Q: A lone tryptophan sits in a loop between the target's helices. What protein is this, and what faces it?

A: It is an ESAT-6-like protein from unclassified Chloroflexota, possibly one domain of it, facing a two-helix minibinder of 84 residues. Every structure and outcome here is computed, and none is measured.

Q: The target reads: MAEKTELNYEQMQTMVKKFQSEADAINQLLNQTKSRAESLHGTGWVGRGSDQFFGEMEQLVIPAMGRLVQALHAAGGAADNIMKIYRNAEEQGQNIFKSLSD

The starting binder reads: DDDEEIEEKAKRKLKLILKKLKKAVKYQRDLIDESFEKFLKKVKKNDDGDEEEEELLELFILIQTQVVSLEKSIDRFAEYALEQ

Predicted structure:
């Protein structure tokens, strides 16, 4: 029977990998959005309010996407540290049981 | 019961991490959604079918979809991994 810690470890590992995958996807969208907005600005999408829109892209949308990527990396890193704590405790407990059951 | 105390601390830390992430995602989503609404109003007013506008609109929609998917994943991990 897989130990309770190993089952939780797989679920936590899946969570960390998912957060990394989501961060990568958002970062790709961030780069595409920035590139498209710059291209739209360069094509002369101008007129009343266009400078304010491109300012919002640079000052609000792009930084918000960047903060999402950073938050996902931070959450993944913190979860990875917790997994290390679980793994160390499991290894110590398993060694004790091996000594007793032999 | 040191092992139970360690496990409970780790579960509390995981719940806090997920709660902080959900709050950060919600806050950034609100900022992006507000800008998206302003962009939609401007595109509808111009209504010239510019290819660049349509591509940027599609990217906003993809961003919104990705953020909603992320919020669902956070909730699912909170229910599945931590409510045992």
């Amino acid at each position: 029977m897989a130990e309770k810690t190993e089952l939780n470890y797989e679920q936590m590992q899946t969570m960390v990998k998912k957060f990394q995958s989501e961060a990568d996807a958002i970062n790709q969208l961030l780069n595409q959005t920035k590139s498209r907005a710059e291209s739209l600005h360069g094509t002369g999408w101008v007129g009343r309010g266009s400078d304010q829109f491109f300012g919002e892209m640079e000052q609000l949308v792009i930084p918000a996407m960047g903060r999402l990527v950073q938050a996902l990396h931070a959450a993944g890193g913190a979860a990875d540290n917790i997994m290390k704590i679980y793994r160390n405790a499991e290894e110590q407990g398993q060694n004790i049981f091996k000594s007793l059951s032999d | 019961d040191d092992d139970e105390e360690i496990e409970e601390k780790a579960k509390r830390k995981l719940k806090l991490i997920l709660k902080k992430l959900k709050k950060a995602v919600k806050y950034q989503r609100d900022l992006i959604d507000e800008s998206f609404e302003k962009f939609l109003k401007k595109v509808k007013k111009n209504d010239d079918g510019d290819e660049e506008e349509e591509e940027l609109l599609e990217l906003f929609i993809l961003i919104q979809t990705q953020v909603v998917s992320l919020e669902k994943s956070i909730d699912r991990f909170a229910e599945y991994a931590l409510e045992q």

Each mutant alters the best binder so far, the incumbent. Quick check on Ile63 to Pro: predicted gain, loss or wash?

A: Loss. Ile63, in the second helix, packs against target Leu29, Thr33 and Met65. Proline leaves no reliable pose, probably because it disrupts the helix.

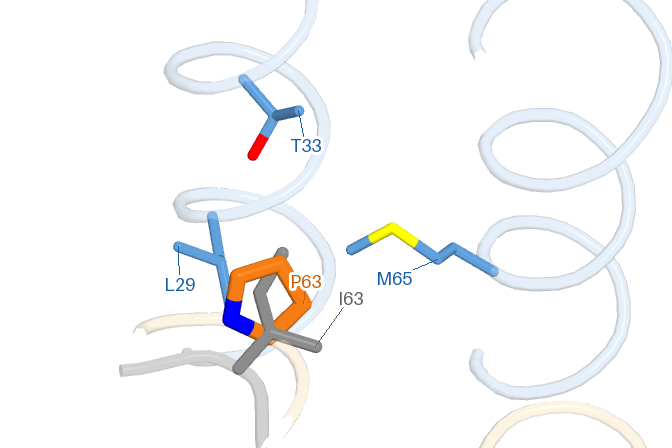
Ile63 to Pro by target Leu29, Thr33 and Met65, with the old side chain gray, the new orange and the target's residues blue. Here and below, any dashes link polar atoms that lie close in one sampled model; the text counts only contacts that most of the models share.

Q: With Glu53 to Val and Leu62 to Phe, would the predicted grip loosen?

A: Yes. Valine still touches target Trp45 but gives up glutamate's hydrogen bond to it and the contact with target Leu40. Phe62 only grazes target Leu29, where leucine packs. Either could be responsible.

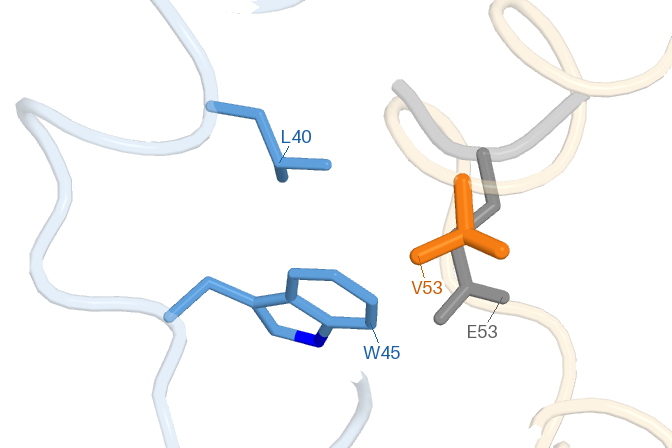
Glu53 to Val by target Leu40 and Trp45.

Q: Is Ser73 to Gly a predicted downgrade?

A: Yes. Ser73 rests against target Lys18, and glycine yields no dependable pose. Its flexibility may unsettle the second helix.

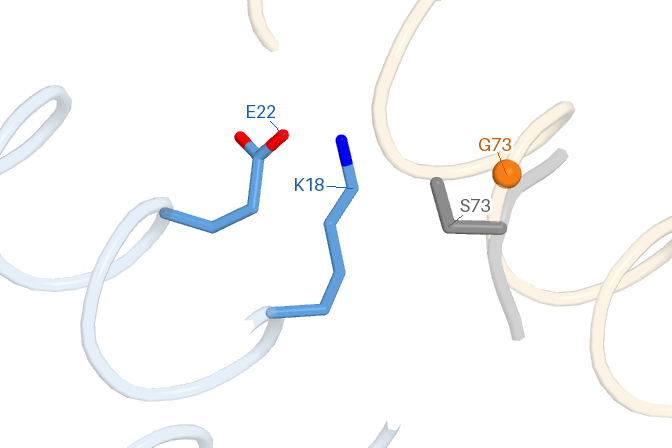
Ser73 to Gly by target Lys18 and Glu22.

Q: Do Glu52 to Asp and Glu55 to Asp make a weaker or stronger predicted partner?

A: Stronger, and this becomes the incumbent. Both shorter acids keep their salt bridges to target Arg36, and Asp52 still hydrogen-bonds to target Ser39 and touches Leu40. The unchanged contacts don't explain the gain.

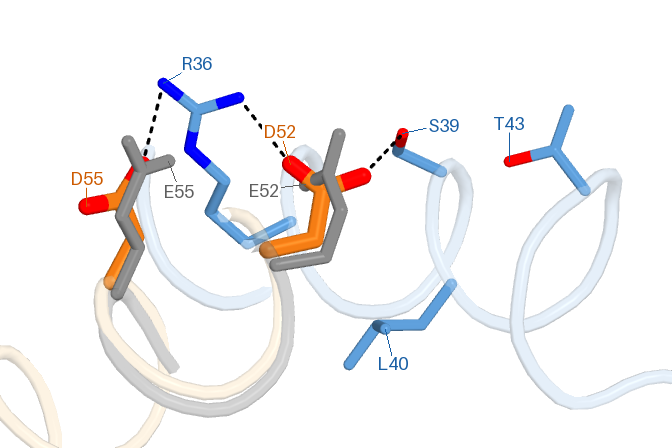
Glu52 to Asp and Glu55 to Asp by target Arg36, Ser39, Leu40 and Thr43.

Q: Phe39 to Val with Leu62 to Met: predicted gain, loss or wash?

A: A large loss. Phe39, in the first helix, lies against target Trp45 and Phe53. Valine trades Trp45 for target Gln52 and Glu56, and binder Glu53 loses its hydrogen bond. Met62 keeps target Leu29, so the missing ring is the likelier cause.

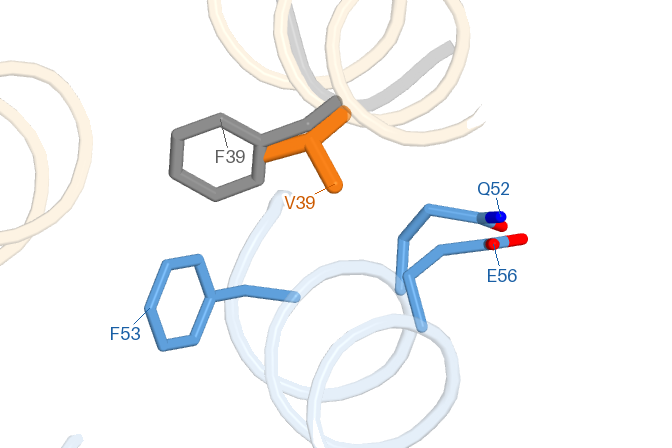
Phe39 to Val by target Gln52, Phe53 and Glu56, with the old binder laid onto the new pose.

Q: Would Asp52 to Ser with Leu56 to Glu loosen the modelled grip?

A: Yes, greatly, leaving no reliable pose. Serine cannot form a salt bridge with target Arg36, and glutamate puts a charge where leucine packs against target Thr33 and Phe53. Both may hurt.

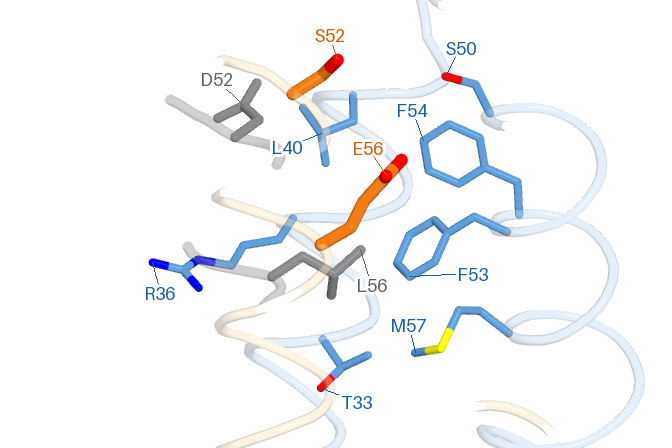
Asp52 to Ser and Leu56 to Glu by target Thr33, Arg36, Leu40, Ser50, Phe53, Phe54 and Met57.

Q: Should Ser73 to Asp count as a predicted downgrade?

A: No, an upgrade, and it is kept. Serine now only brushes target Lys18 and Glu22, whereas aspartate packs against Lys18. Attraction to the lysine may outweigh repulsion from Glu22, though contacts also shift elsewhere.

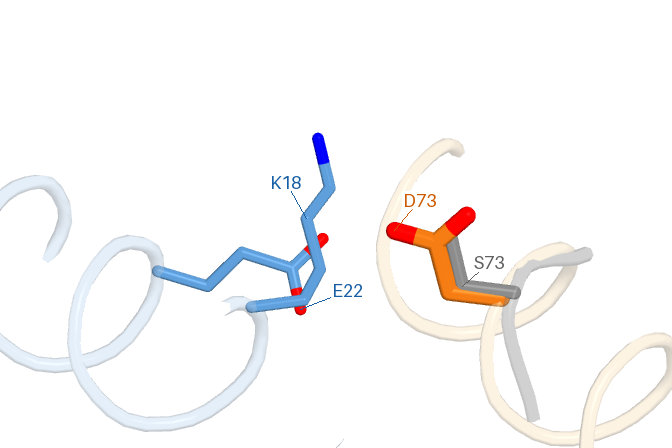
Ser73 to Asp by target Lys18 and Glu22.

Q: Is the Ile63 to Phe mutant a weaker or stronger partner?

A: Weaker, by prediction. The ring keeps target Leu29 and Met65 and adds Ile26, so lost contacts are not the explanation. It may be too bulky here.

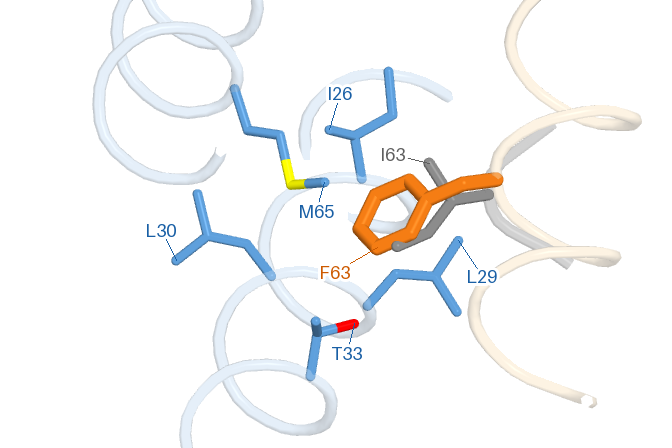
Ile63 to Phe by target Ile26, Leu29, Leu30, Thr33 and Met65.

Q: Leu21 to Tyr with Asn46 to Arg: predicted gain, loss or wash?

A: A large loss, with no dependable pose. Leu21 nestles among target Phe19, Ala71 and Leu72, while Asn46 only skims target Trp45. A larger, more polar tyrosine in that hydrophobic patch is the likelier problem.

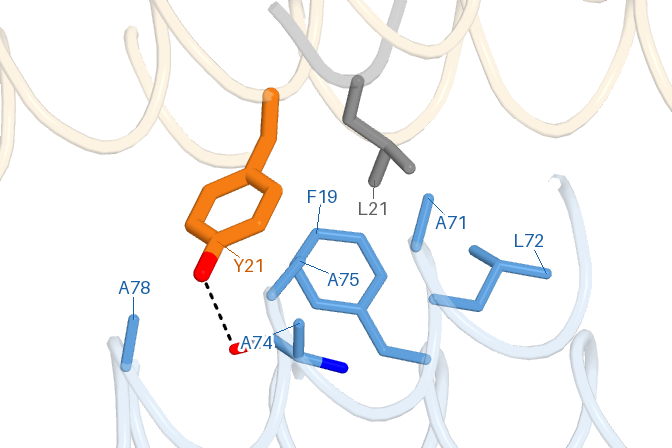
Leu21 to Tyr by target Phe19, Ala71, Leu72, Ala74, Ala75 and Ala78.

Q: Would Phe39 to Ile with Ala81 to Gln loosen the predicted grip?

A: Yes. Like valine, isoleucine keeps target Phe53 and picks up Glu56 but misses Trp45. Position 81 hardly meets the target either way, so suspicion again falls on the lost ring.

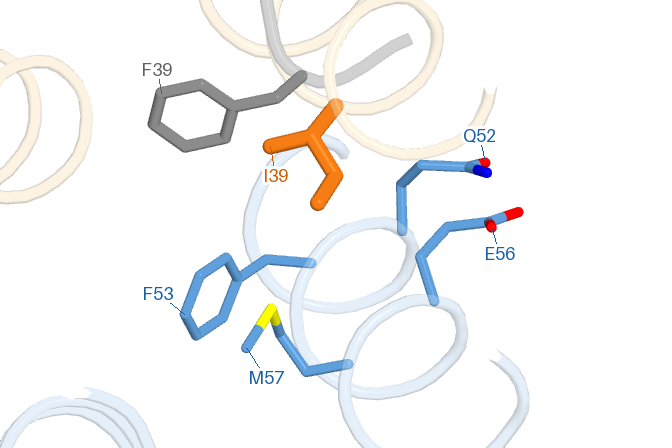
Phe39 to Ile by target Gln52, Phe53, Glu56 and Met57, with the old binder laid onto the new pose.

Q: Is Asp52 to Glu with Phe77 to Ala a predicted downgrade?

A: Yes, a large one. Phe77 covers target Thr14, Met15, Lys18 and Phe19, while alanine reaches just Met12 and Met15. Glu52 also lacks the bonds to target Arg36 and Ser39, which it makes in the starting design, so the two share the blame in unknown proportion.

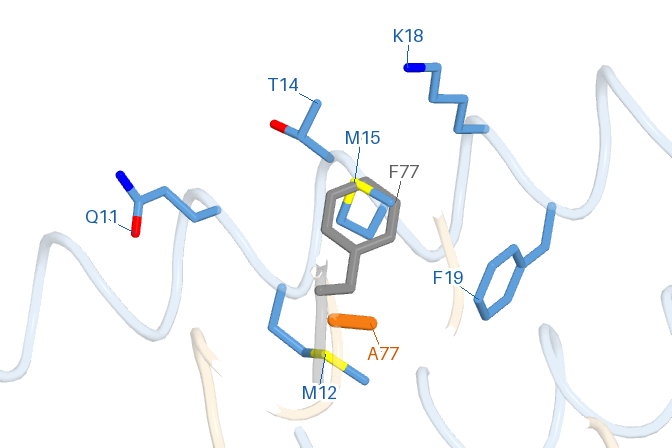
Phe77 to Ala by target Gln11, Met12, Thr14, Met15, Lys18 and Phe19.

Q: Do Ser35 to Ala and Asn46 to Lys make a weaker or stronger predicted partner?

A: Weaker. Before and after, position 35 only grazes target Val61, and position 46 target Trp45. Alanine drops faint touches with target Phe53 and Met57, and contacts shift elsewhere, but no clear cause emerges.

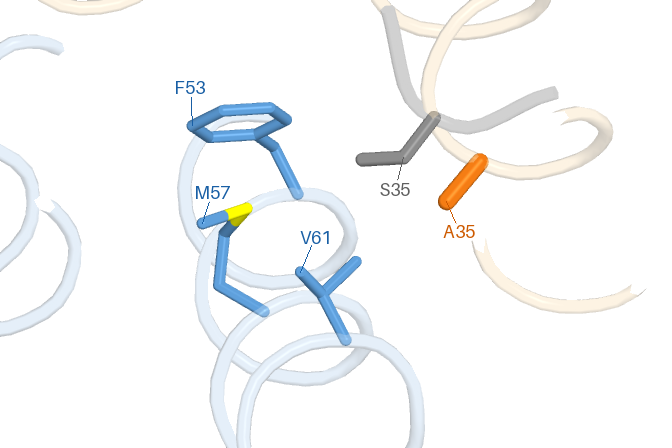
Ser35 to Ala by target Phe53, Met57 and Val61.

Q: Lys42 to Pro with Gln84 to Gly: predicted gain, loss or wash?

A: A large loss. Lys42 lies along target Trp45, Gly49 and Ser50. Proline holds no lasting contact and probably distorts the first helix, and binder Phe39 loses Trp45 too. The terminal position 84 stays peripheral.

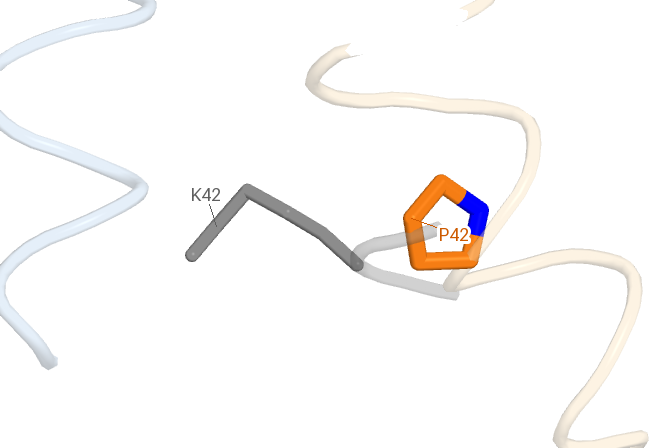
Lys42 to Pro, with the old binder laid onto the new pose and no target residue near enough to draw.

Q: Would Gln28 to Ala with Gln84 to Ala loosen the modelled grip?

A: No, it tightens, and both are kept. Gln28 hydrogen-bonds to the backbone of target Val61 and Met65, whereas alanine only brushes Met65 and Leu68. However, binder Val25 now packs against target Leu68, and binder Ile32 against Val61. Less bulk may let the helix settle, though Ala84, with no lasting contact, could contribute.

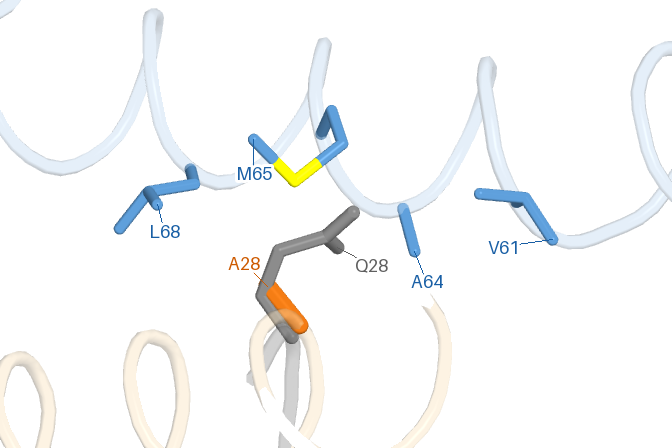
Gln28 to Ala by target Val61, Ala64, Met65 and Leu68.

Q: Is Glu7 to Lys with Asn46 to Arg a predicted downgrade?

A: No, an upgrade, and the new incumbent. Lys7 gives up a hydrogen bond to target Tyr86 but still packs there and reaches target Glu90, whose charge may suit it. Unlike asparagine, Arg46 packs against target Trp45 and hydrogen-bonds to the backbone of Gly44. Neither earns the credit alone.

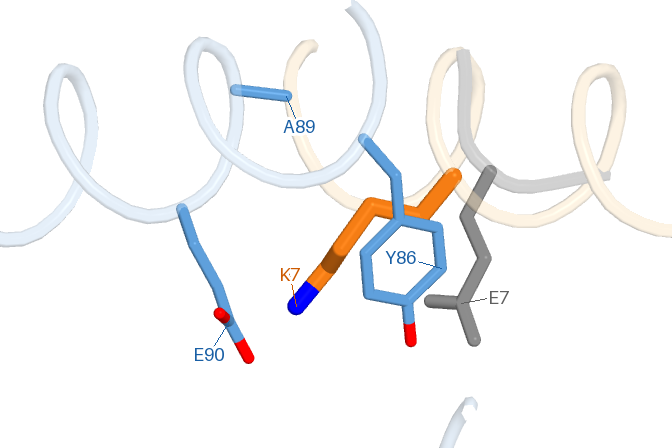
Glu7 to Lys by target Tyr86, Ala89 and Glu90.

Q: Is the Lys42 to Met mutant a weaker or stronger predicted partner?

A: Apparently neither, so lysine stays. Methionine keeps the packing on target Trp45 and Phe53 but loses a hydrogen bond to the backbone of Gly49. A long side chain seems to matter more than its charge.

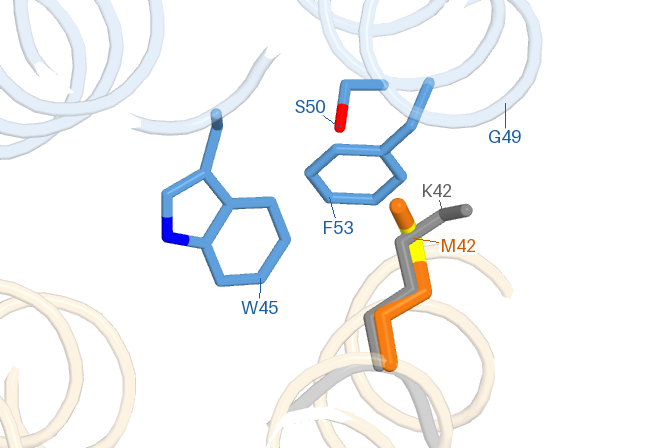
Lys42 to Met by target Trp45, Gly49, Ser50 and Phe53.

Q: Leu62 to Arg with Glu83 to Asn: predicted gain, loss or wash?

A: Wash, and the incumbent stands. Arginine packs against target Leu29 as leucine does, presumably through its hydrocarbon stem. Position 83 only skims target Lys4 and Thr5 either way.

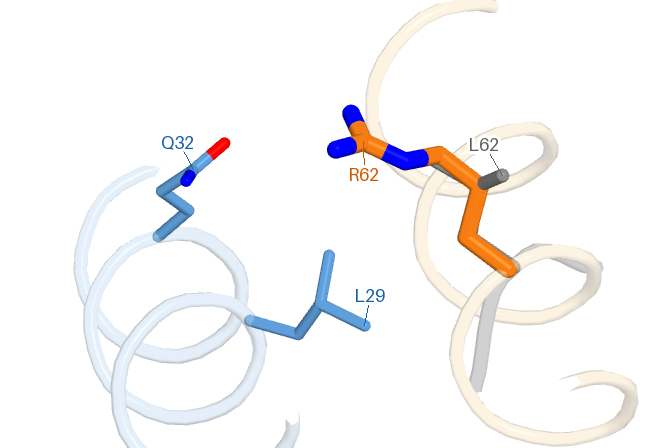
Leu62 to Arg by target Leu29 and Gln32.

Q: Would Phe39 to Met loosen the predicted grip?

A: Yes. Phenylalanine now spans target Leu40, Trp45 and Phe53, and methionine retains only Phe53. This lone substitution supports the inference from valine and isoleucine that the ring is needed to reach Trp45.

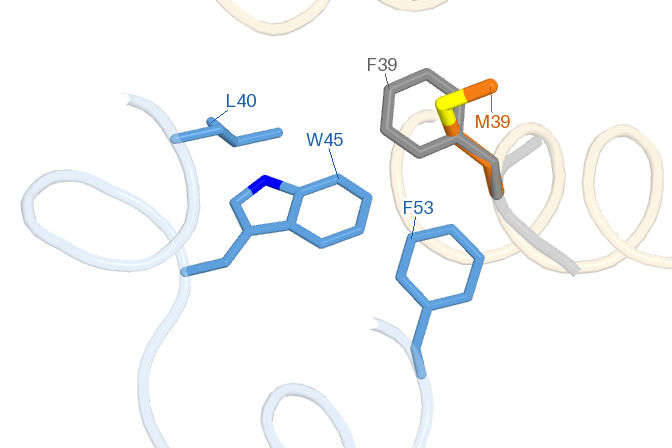
Phe39 to Met by target Leu40, Trp45 and Phe53.

Q: Is Ser35 to Ala with Phe60 to Leu a predicted downgrade?

A: No, a lateral move, and it is not kept. Phe60 packs against target Phe53 and Met57, while leucine only brushes Thr33 and Met57. Ala35 sits more firmly on target Val61 than serine does, which might compensate.

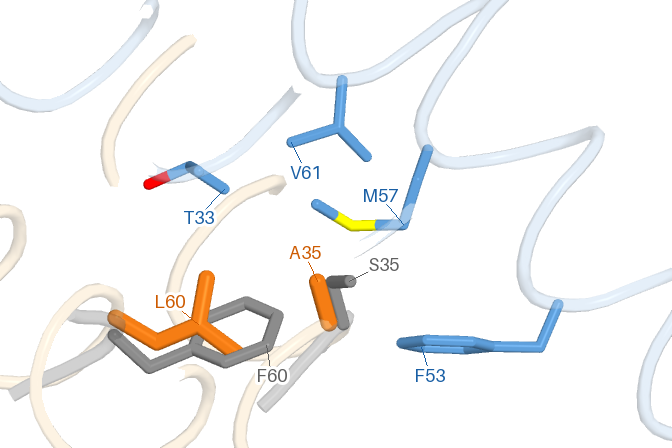
Ser35 to Ala and Phe60 to Leu by target Thr33, Phe53, Met57 and Val61.

Q: Which design comes out best?

A: The incumbent carrying Lys7, Ala28, Arg46, Asp52, Asp55, Asp73 and Ala84. It is predicted to bind far better than the start, with a confidently modelled interface.

Its sequence is: DDDEEIKEKAKRKLKLILKKLKKAVKYARDLIDESFEKFLKKVKKRDDGDEDEEDLLELFILIQTQVVSLEKDIDRFAEYALEA

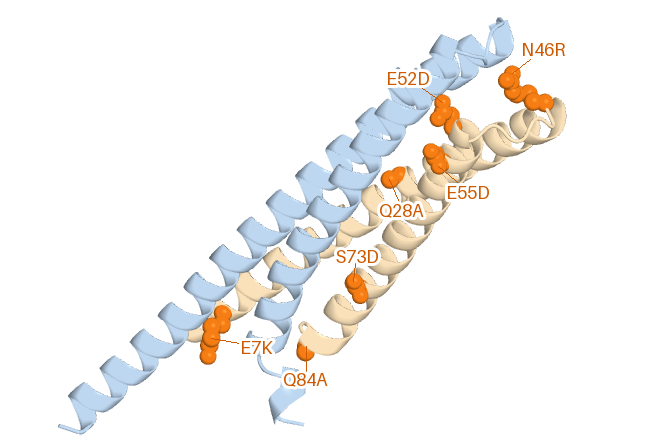
The whole final complex, with the target pale blue, the binder pale orange and side chains that differ from the start as orange spheres.

Q: What does this target want from a binder?

A: The predictions favor surrounding target Trp45 with an aromatic ring at binder position 39, a long side chain at 42, Glu53 as a hydrogen-bond partner and probably Arg46. Along the helices, they favor binder Leu21 and Phe77 against target Phe19, with aliphatic Leu56 and Ile63 in between the two patches. Small Ala28 appears to help, and position 62 can take arginine.

They also favor complementary charges: binder Asp52 and Asp55 at target Arg36, Asp73 at target Lys18, and perhaps Lys7 near target Glu90. Several of these preferences rest on paired substitutions and remain tentative.

The predictions argue against proline at binder positions 42 and 63, glycine at 73, extra bulk at 21 or 63, a charge at 56, and removing the ring at 39 or 77.